# Working through mutations in a nanobody against a DPANN nucleotidyl transferase domain protein

The target was a polymerase nucleotidyl transferase domain-containing protein from the DPANN group, or possibly one domain of it: MKTEIEIIKLFIREKKPKTIREISRALEKDYKIIHTAVQLLVNKSIIITETIGSSTLCRLSNNYGIEVYTAESERREKILQNKNIEQINKEINTKIKTSFYILLLFGSYAKNKQTKNSDIDLIFISNEKDFENKVSDIINLIPLKVHALTFTEEEFIRMKNNKELNIVKEGIENNIILYDIEGYYRIKNA

The starting binder was a nanobody (VHH) of 119 residues: QVQLVESGGGLVQAGGSLRLSCAASGITDGIDMMGWYRQAPGKERELVAGIMLKNGFMYYADSVKGRFTISRDNAKNTVYLQMNSLKPEDTAVYYCAALDIEDDGDYYWGQGTQVTVSS

A model of the two together, with the target as the first chain:
């Protein structure tokens, strides 16, 4: 696994700009190794740097590519080791009878703060007709505590762009993409 | 146009409870969400709790989860916030809000009600 992917995962989790020293500490890797990996990501326009005083701050750009999608895929594979999340994802994928949706896990599970009694919080984004009812029919058959929100793409984008904090913005801040990584990044930047 | 009227704020000792009410009037047909925000001096306004009117889905900020309960009286277009186990850090002006998702920037706000939690 490349250090570049670990840096990207860090910025997906912790979106605030960071110095190379802060990245080095967070990933417990040598400063020179992190510096080299950051330069590779800057050359690919995946990381943007800004110098403020004597400090250089790094952040994730809006120019996403294969490295970002690889990082998200690895984050998804890790959460799917949880049997309950894997079961839900499998039930939805097999029973929803469409490929035109985005599925996000958010809330305590996405933050790795879940307990035995935590609800599984989901956001679906789809323009499919009657999609909310299809989701409800599937979710109601699963013997787990699942809360699902359903939005069209337009609804999601409008809430994302609102000045005030809302549940969509909280979901954007802390999520794991269970289905359609590329679709998510398209609407996230819309 | 929607008008929101809050009530129920006040002074309470830490560990105590308050119940906030927000009555909505006017043209409410386009409202997708109602909820509560709060703002402490010198801080940004933050979401406390909300309810999606279409399906009743309720959501809470992490800082209040398990202590606060949002609820709705469907017949009266009224939303409540039951605040239990109050802490000094809950001290803020609490605003009722309503959102029409289809028009960016069309949050409707109440005038706010002060909640003060003494230690």
């Amino acid at each position: 696994m490349k250090t570049e992917i670990e840096i990207i995962k860090l910025f997906i989790r912790e979106k605030k700009p960071k110095t190379i020293r802060e990245i080095s500490r967070a990933l417990e890797k040598d400063y020179k190794i992190i510096h080299t990996a950051v330069q590779l990501l800057v050359n690919k326009s995946i990381i943007i740097t800004e110098t403020i005083g004597s400090s250089t701050l790094c952040r994730l750009s809006n120019n996403y590519g294969i490295e970002v999608y690889t990082a998200e895929s690895e984050r998804r594979e890790k959460i799917l080791q949880n049997k309950n999340i894997e079961q839900i994802n499998k039930e939805i994928n097999t029973k929803i009878k469409t490929s035109f949706y985005i599925l996000l896990l958010f809330g305590s599970y996405a933050k790795n703060k879940q307990t035995k009694n935590s609800d599984i919080d989901l956001i679906f984004i789809s323009n499919e007709k009657d999609f909310e009812n299809k989701v409800s029919d599937i979710i109601n058959l699963i013997p787990l505590k699942v809360h699902a929100l359903t939005f069209t793409e337009e609804e999601f984008i409008r809430m994302k762009n609102n000045k005030e904090l809302n549940i969509v913005k909280e979901g954007i801040e802390n999520n794991i993409i269970l289905y359609d990584i590329e679709g998510y990044y398209r609407i996230k930047n819309a | 146009q929607v008008q929101l009227v809050e009530s129920g704020g006040g002074l309470v000792q830490a560990g105590g409870s308050l119940r906030l009410s927000c009555a909505a009037s006017g043209i409410t047909d386009g409202i997708d969400m109602m909820g509560w925000y709060r703002q402490a001096p010198g801080k940004e306004r933050e979401l406390v709790a909300g309810i999606m009117l279409k399906n009743g889905f309720m959501y809470y900020a992490d800082s209040v989860k398990g202590r606060f309960t949002i609820s709705r009286d469907n017949a009266k277009n009224t939303v409540y916030l039951q605040m239990n186990s109050l802490k000094p850090e809950d001290t803020a002006v609490y605003y009722c809000a309503a959102l029409d998702i289809e028009d960016d920037g069309d949050y409707y706000w109440g005038q706010g009600t002060q909640v003060t939690v003494s230690s």

The site combined target strand residues (D121 and H147 to F151), a helical surface (E155, R158, M159) and a loop (N162 to N166) leading into I167, along with F106, K111 and E132. At the start, the binder's CDR2 lay against the strand residues and CDR3 against the helix and loop. The framework took part too, with salt bridges from binder R45 to target E164 and from binder D62 to target K111. Numbering is sequential along each chain and follows no antibody scheme.

All structures and binding effects here were computed, and it would take experiments to confirm them.

## 1. E102S

The CDR3 mutation E102S was predicted to stabilize the complex relative to the starting design. Serine kept the backbone hydrogen bond that glutamate had made to target R158. New hydrogen bonds appeared elsewhere, from binder N55 to the backbone of target A148 and from the backbone of binder I101 to R158. Removing a negative charge near target E155 may have helped the loop settle. This design became the current lead.

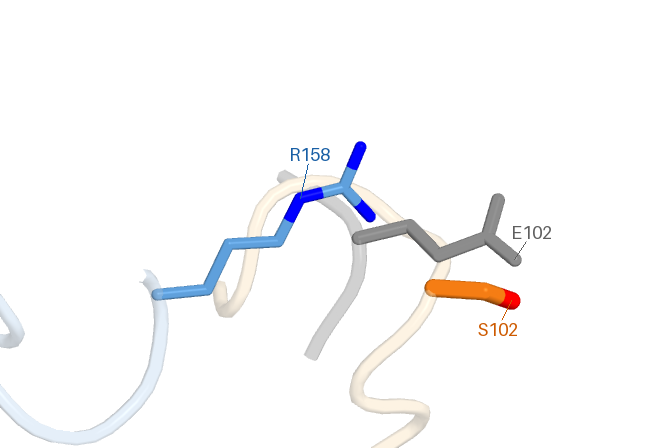
E102S beside target R158, with the old side chain in gray, the new one in orange and the target in blue. In every panel, a dashed line is a polar contact in that particular model; some don't hold up in repeat predictions, and the text doesn't count them.

## 2. F57N

In CDR2, F57N was predicted to destabilize the complex. Phenylalanine had rested against target F106, D121, H147, L149 and I167, whereas asparagine only hydrogen bonded to the backbone of A148, a bond that binder N55 lost. Binder Y59 gained contact with target L149 and binder K65 paired with target D121, but these apparently could not replace a ring covering so much surface. The current lead kept F57.

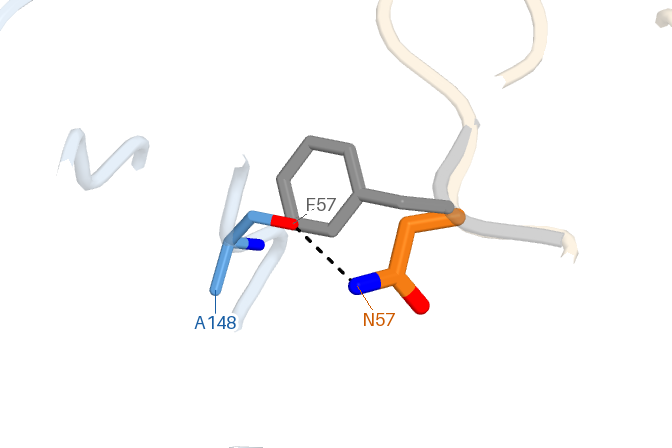
F57N beside target A148, with the old binder laid onto the new pose.

## 3. F57Y and L99M

Pairing F57Y in CDR2 with L99M in CDR3 gave a predicted stabilization. Tyrosine preserved the ring's contacts and added a hydrogen bond to target D121. M99 lay against target M159, as leucine had, while binder M33 lost its contact there.

Tyrosine plausibly suits a largely nonpolar patch with a carboxylate at its edge, but neither mutation was tried alone, so the credit belongs to the pair. Both joined E102S in the current lead.

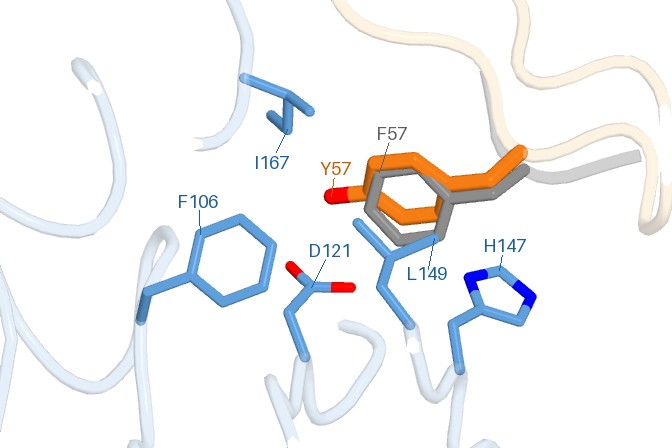
F57Y among target F106, D121, H147, L149 and I167.

## 4. G105L

G105L, in CDR3, was predicted to destabilize the complex severely. Glycine had made a backbone hydrogen bond to target N162, and with leucine the binder could not be placed reliably, leaving no new contacts to interpret. Perhaps the loop, with its other residues unchanged, could not accommodate the larger side chain. The current lead was unchanged.

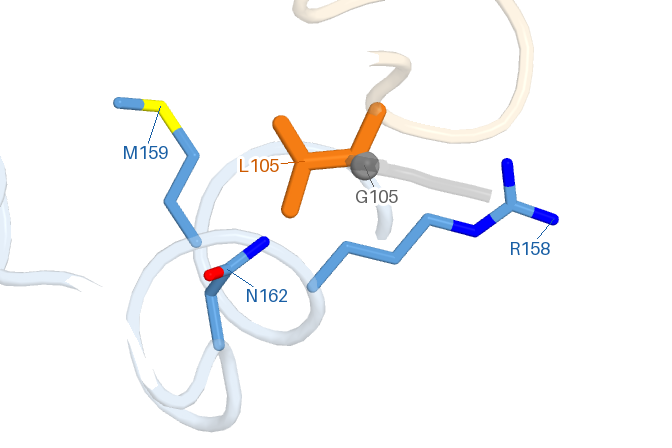
G105L with target R158, M159 and N162.

## 5. D103P

A large destabilization was also predicted for D103P in CDR3. Aspartate had only grazed target R158, and proline instead met target E154. Meanwhile binder Y37, K54 and I101 lost their packing against target E164, E132 and F151, respectively. Proline restricts the backbone, and such scattered losses suggest that in this version of the loop it shifted how the whole binder sat. The design was set aside.

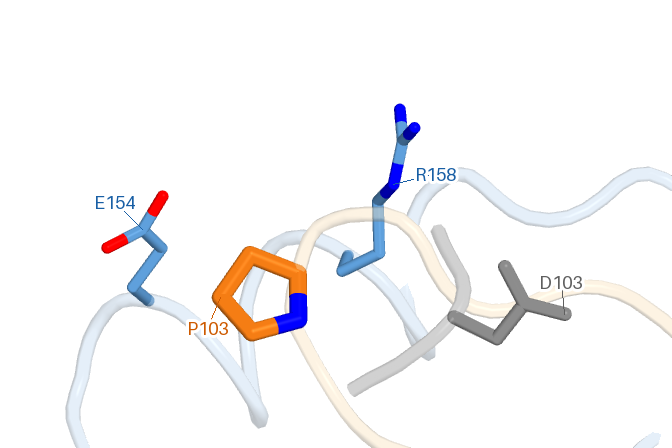
D103P with target E154 and R158, the old binder superimposed on the new pose.

## 6. M99I

The CDR3 mutation M99I was predicted to destabilize the complex. Methionine had packed against target M159, which isoleucine hardly reached. Both are hydrophobic, so shape is the likelier explanation: isoleucine branches next to the backbone, unlike the leucine and methionine that both made this contact. M99 stayed.

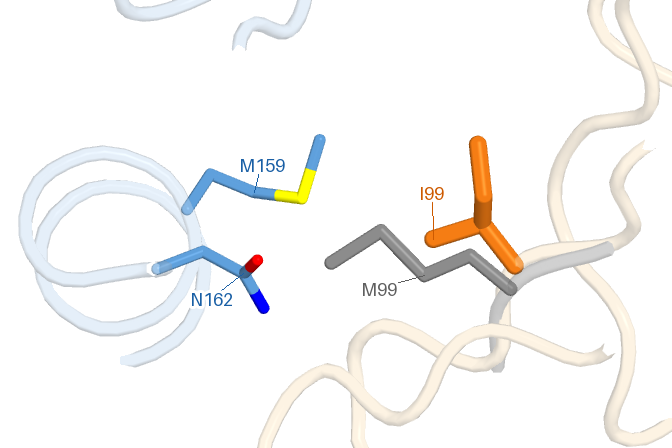
M99I near target M159 and N162.

## 7. S102E

Restoring the original glutamate with S102E brought a predicted destabilization. Serine had made a backbone hydrogen bond to target R158, while glutamate put its charge close to target E155. Repulsion between these acids would explain both this result and design 1. The current lead retained S102.

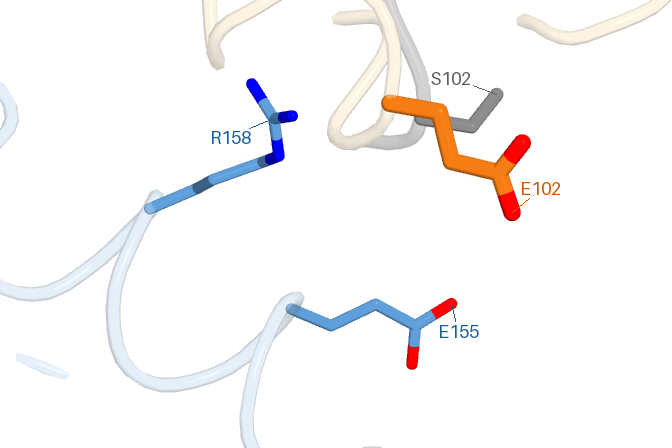
S102E with target E155 and R158.

## 8. I101L, D104Q, D106Q and Y107S

Together, the CDR3 mutations I101L, D104Q, D106Q and Y107S were predicted to destabilize the complex strongly. In the current lead, I101 sat against target F151, E155 and M159, Y107 against N162 and E164, and both aspartates were peripheral. The variant had no dependable binding pose. Disturbing the well-packed positions is a likely cause, though the mutations cannot be separated here. None was kept.

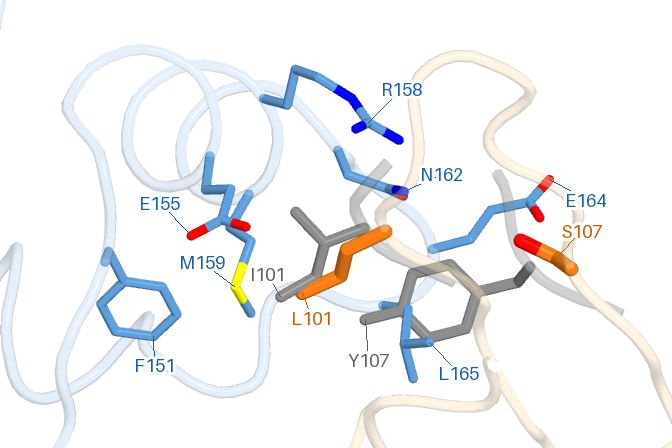
I101L and Y107S with target F151, E155, R158, M159, N162, E164 and L165.

## 9. D104Y and Y107Q

D104Y with Y107Q, both in CDR3, produced a large predicted destabilization. Position 104 brushed target R158 before and after. At 107, tyrosine's packing on target N162 and E164 gave way to faint contact with these residues and L165.

Binder M33 and M52 gained hydrophobic contacts, but binder Y57, D62 and I101 lost their polar links to target D121, K111 and R158, respectively. The ring at 107 may help hold the wider interface in register, although this pair does not isolate it. The current lead stood.

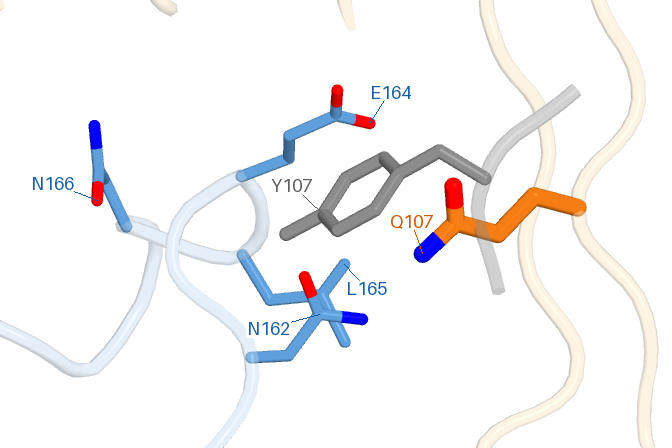
Y107Q beside target N162, E164, L165 and N166.

## 10. Y59R

On its own, Y59R in CDR2 was predicted to destabilize the complex greatly. Tyrosine had leaned on target I167, and no convincing bound arrangement emerged with arginine. A flexible, charged side chain is probably a poor substitute for a flat ring against isoleucine. Y59 was retained, and its modest-looking contact evidently understated its importance in the model.

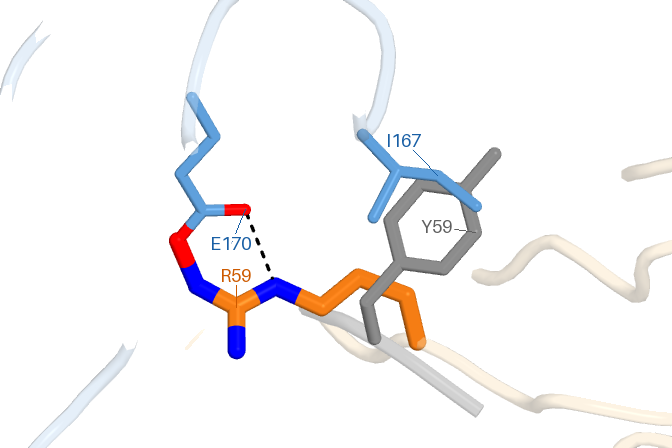
Y59R near target I167 and E170.

## 11. M33S, S102A, G105L and D106V

This design combined M33S in CDR1 with S102A, G105L and D106V in CDR3, and was predicted to destabilize the complex severely. M33 and D106 had made little or no target contact, while the backbones of S102 and G105 had bonded to target R158 and N162. The new pose was too uncertain to read. G105L alone had done similar harm in this background, so the result says little about its companions. The design was dropped.

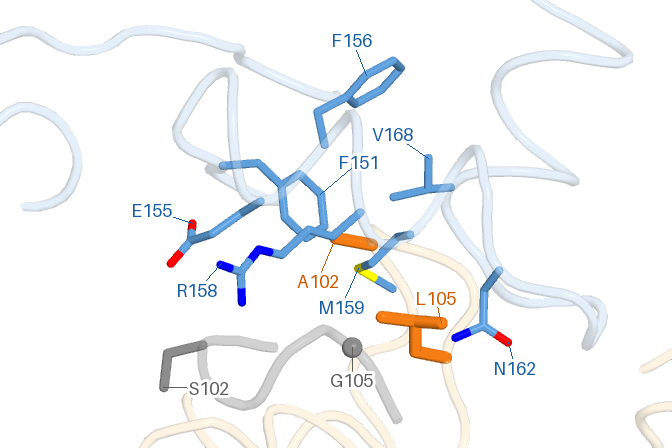
S102A and G105L near target E155, R158, M159 and N162, with the variant laid onto the earlier design's pose.

## 12. D104Y

Tried alone, D104Y was predicted to destabilize the complex. Aspartate and tyrosine both only skimmed target R158, so the contacts do not explain the loss, though a longer-range attraction to that arginine may have been removed. The penalty was smaller than in design 9, suggesting that Y107Q had added harm there. D104 remained.

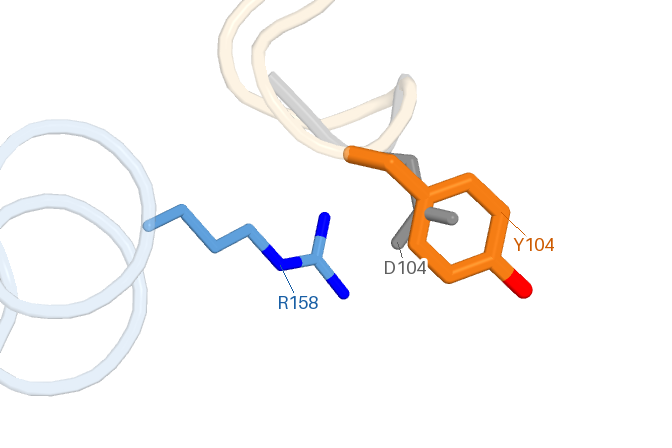
D104Y next to target R158.

## 13. N55D and Y107D

For N55D in CDR2 plus Y107D in CDR3, the prediction was strong destabilization. N55 had hydrogen bonded to the backbone of target A148, and Y107 had covered target N162 and E164. The variant could not be positioned with confidence. Aspartate at 107 would both remove the ring and bring an acid toward E164, but N55D may share the blame. Neither was carried forward.

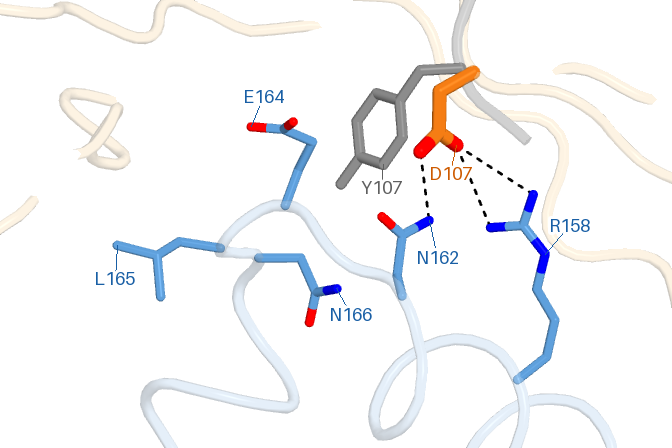
Y107D with target R158, N162, E164, L165 and N166.

## 14. N55Q

N55Q in CDR2 was predicted to stabilize the complex. Asparagine's hydrogen bond to the backbone of target A148 was replaced by glutamine packing against L149, and binder M52 gained contact with target I167. The extra methylene may have let the side chain lie along the hydrophobic surface while keeping a neutral polar tip. N55Q joined E102S, F57Y and L99M in the current lead.

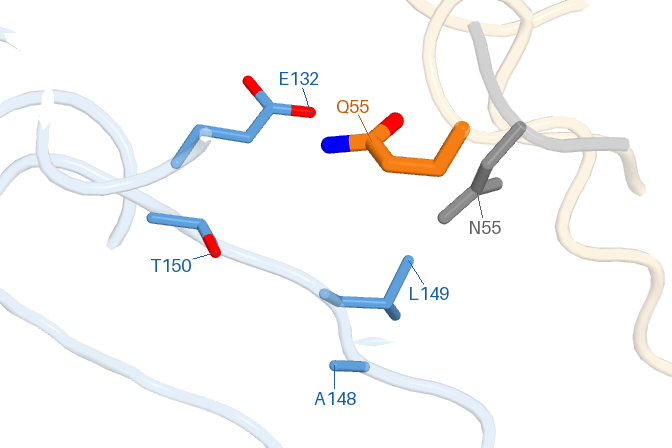
N55Q with target E132, A148, L149 and T150.

## 15. Y57G, Y59N, S102R and D104N

Making Y57G and Y59N in CDR2 alongside S102R and D104N in CDR3 was predicted to destabilize the complex greatly. This removed the ring spanning target F106, H147 and L149, its bond to D121, and the neighbouring ring on I167. It also changed both residues near target R158. No trustworthy pose remained. Losing the aromatics would fit designs 2 and 10, without clearing the other mutations. The current lead stayed as it was.

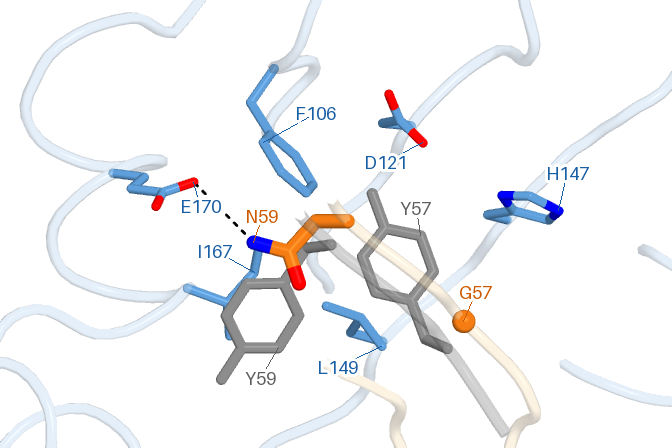
Y57G and Y59N with target F106, D121, H147, L149, I167 and E170.

## 16. I31L, D103P, G105L and D106V

I31L in CDR1, combined with D103P, G105L and D106V in CDR3, was predicted to stabilize the complex. P103 made a backbone hydrogen bond to target R158. L105 traded glycine's backbone bond to target N162 for packing across R158, M159 and N162. Binder S102 now bonded to R158 through its side chain instead of its backbone, while L31 and V106 had no persistent target contact.

D103P and G105L had each been very damaging alone, and G105L with D106V had fared badly in design 11, which lacked the proline. One reading is that proline reshaped the loop so that leucine could fit, with leucine anchoring that shape. However, I31L, D106V or the earlier N55Q could also have mattered. All four mutations entered the current lead.

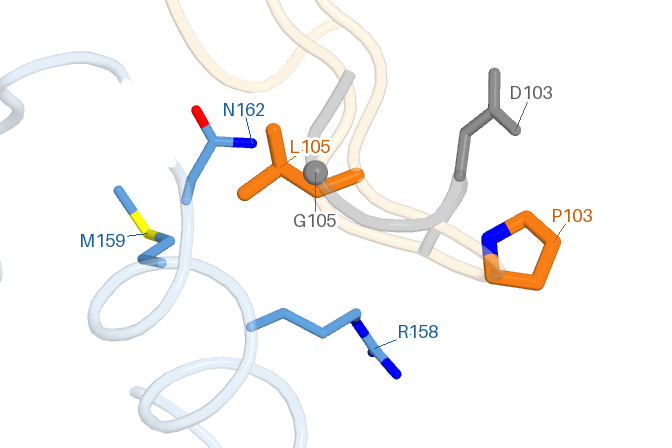
G105L and D103P with target R158, M159 and N162.

## 17. I101D

A severe destabilization was predicted for I101D in CDR3. Isoleucine had nestled against target F151, E155 and M159, with its backbone bonded to R158. Aspartate held no steady contact. Binder M52 also came away from target F151, and binder Q55 and S102 lost hydrogen bonds to target E132 and R158. A carboxylate is probably costly to bury in a hydrophobic spot bordered by E155. I101 was kept.

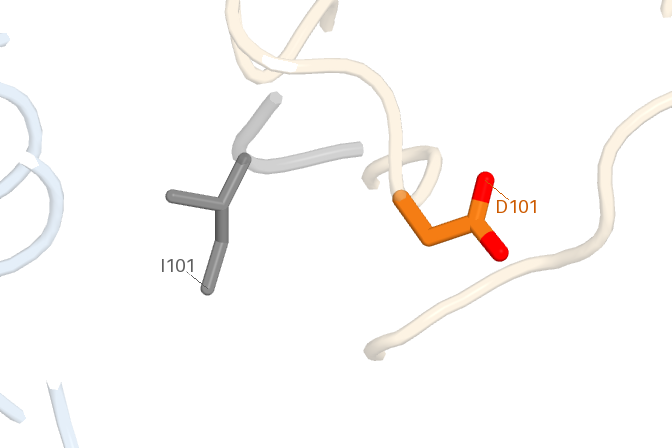
I101D with the old binder laid onto the new pose and no target residue close enough to draw.

## 18. Q55A, Y57M, Y59D and Y107W

Q55A, Y57M and Y59D in CDR2, with Y107W in CDR3, were predicted to destabilize the complex strongly. Each replaced residue had been engaged with the target: Q55 with E132 and L149, Y57 with the patch around D121, Y59 with I167, and Y107 with N162 and E164. The variant gave no reliable pose. A charge at 59 is a suspect, given design 10, but no individual effect was isolated. The design was not adopted.

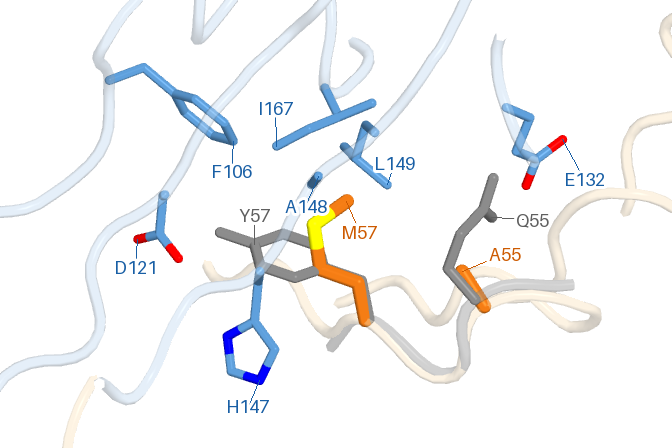
Y57M and Q55A near target F106, D121, E132, H147, L149 and I167, with the variant laid onto the earlier design's pose.

## The best design and what this target wants

The best design overall was design 16: QVQLVESGGGLVQAGGSLRLSCAASGITDGLDMMGWYRQAPGKERELVAGIMLKQGYMYYADSVKGRFTISRDNAKNTVYLQMNSLKPEDTAVYYCAAMDISPDLVYYWGQGTQVTVSS

It carried I31L, N55Q, F57Y, L99M, E102S, D103P, G105L and D106V. Together these were predicted to stabilize the complex greatly relative to the start, and the interface was modelled with confidence.

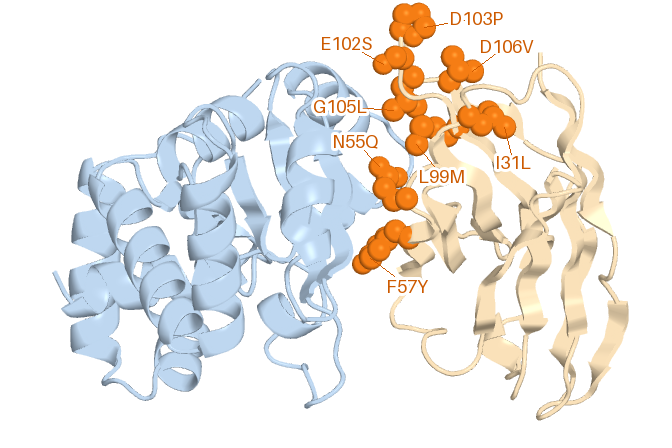
The whole final complex, with the target in pale blue, the binder in pale orange and side chains that differ from the start as orange spheres.

In the binder's CDR2, the predictions favor aromatic rings: tyrosine at 57, covering target F106, H147 and L149 while reaching D121, and tyrosine at 59 against target I167. Glutamine at 55 suits target L149 and E132, with binder M52 packing nearby.

In CDR3, they favor methionine at 99 and isoleucine at 101 around target M159, a small neutral serine at 102, and tyrosine at 107 over target N162 and E164. Proline at 103 and leucine at 105 were favored only within a combination, so a mutation that fares poorly alone can deserve another try in a changed loop. The framework contacts (binder Y37 to target L165, R45 and W109 to E164, and D62 to K111) were present in the best design, though never tested by mutation.

The predictions argue against acids at binder positions 101 and 102 near target E155, arginine at 59, isoleucine at 99, tyrosine at 104, and small polar replacements for the rings at 57 and probably 107.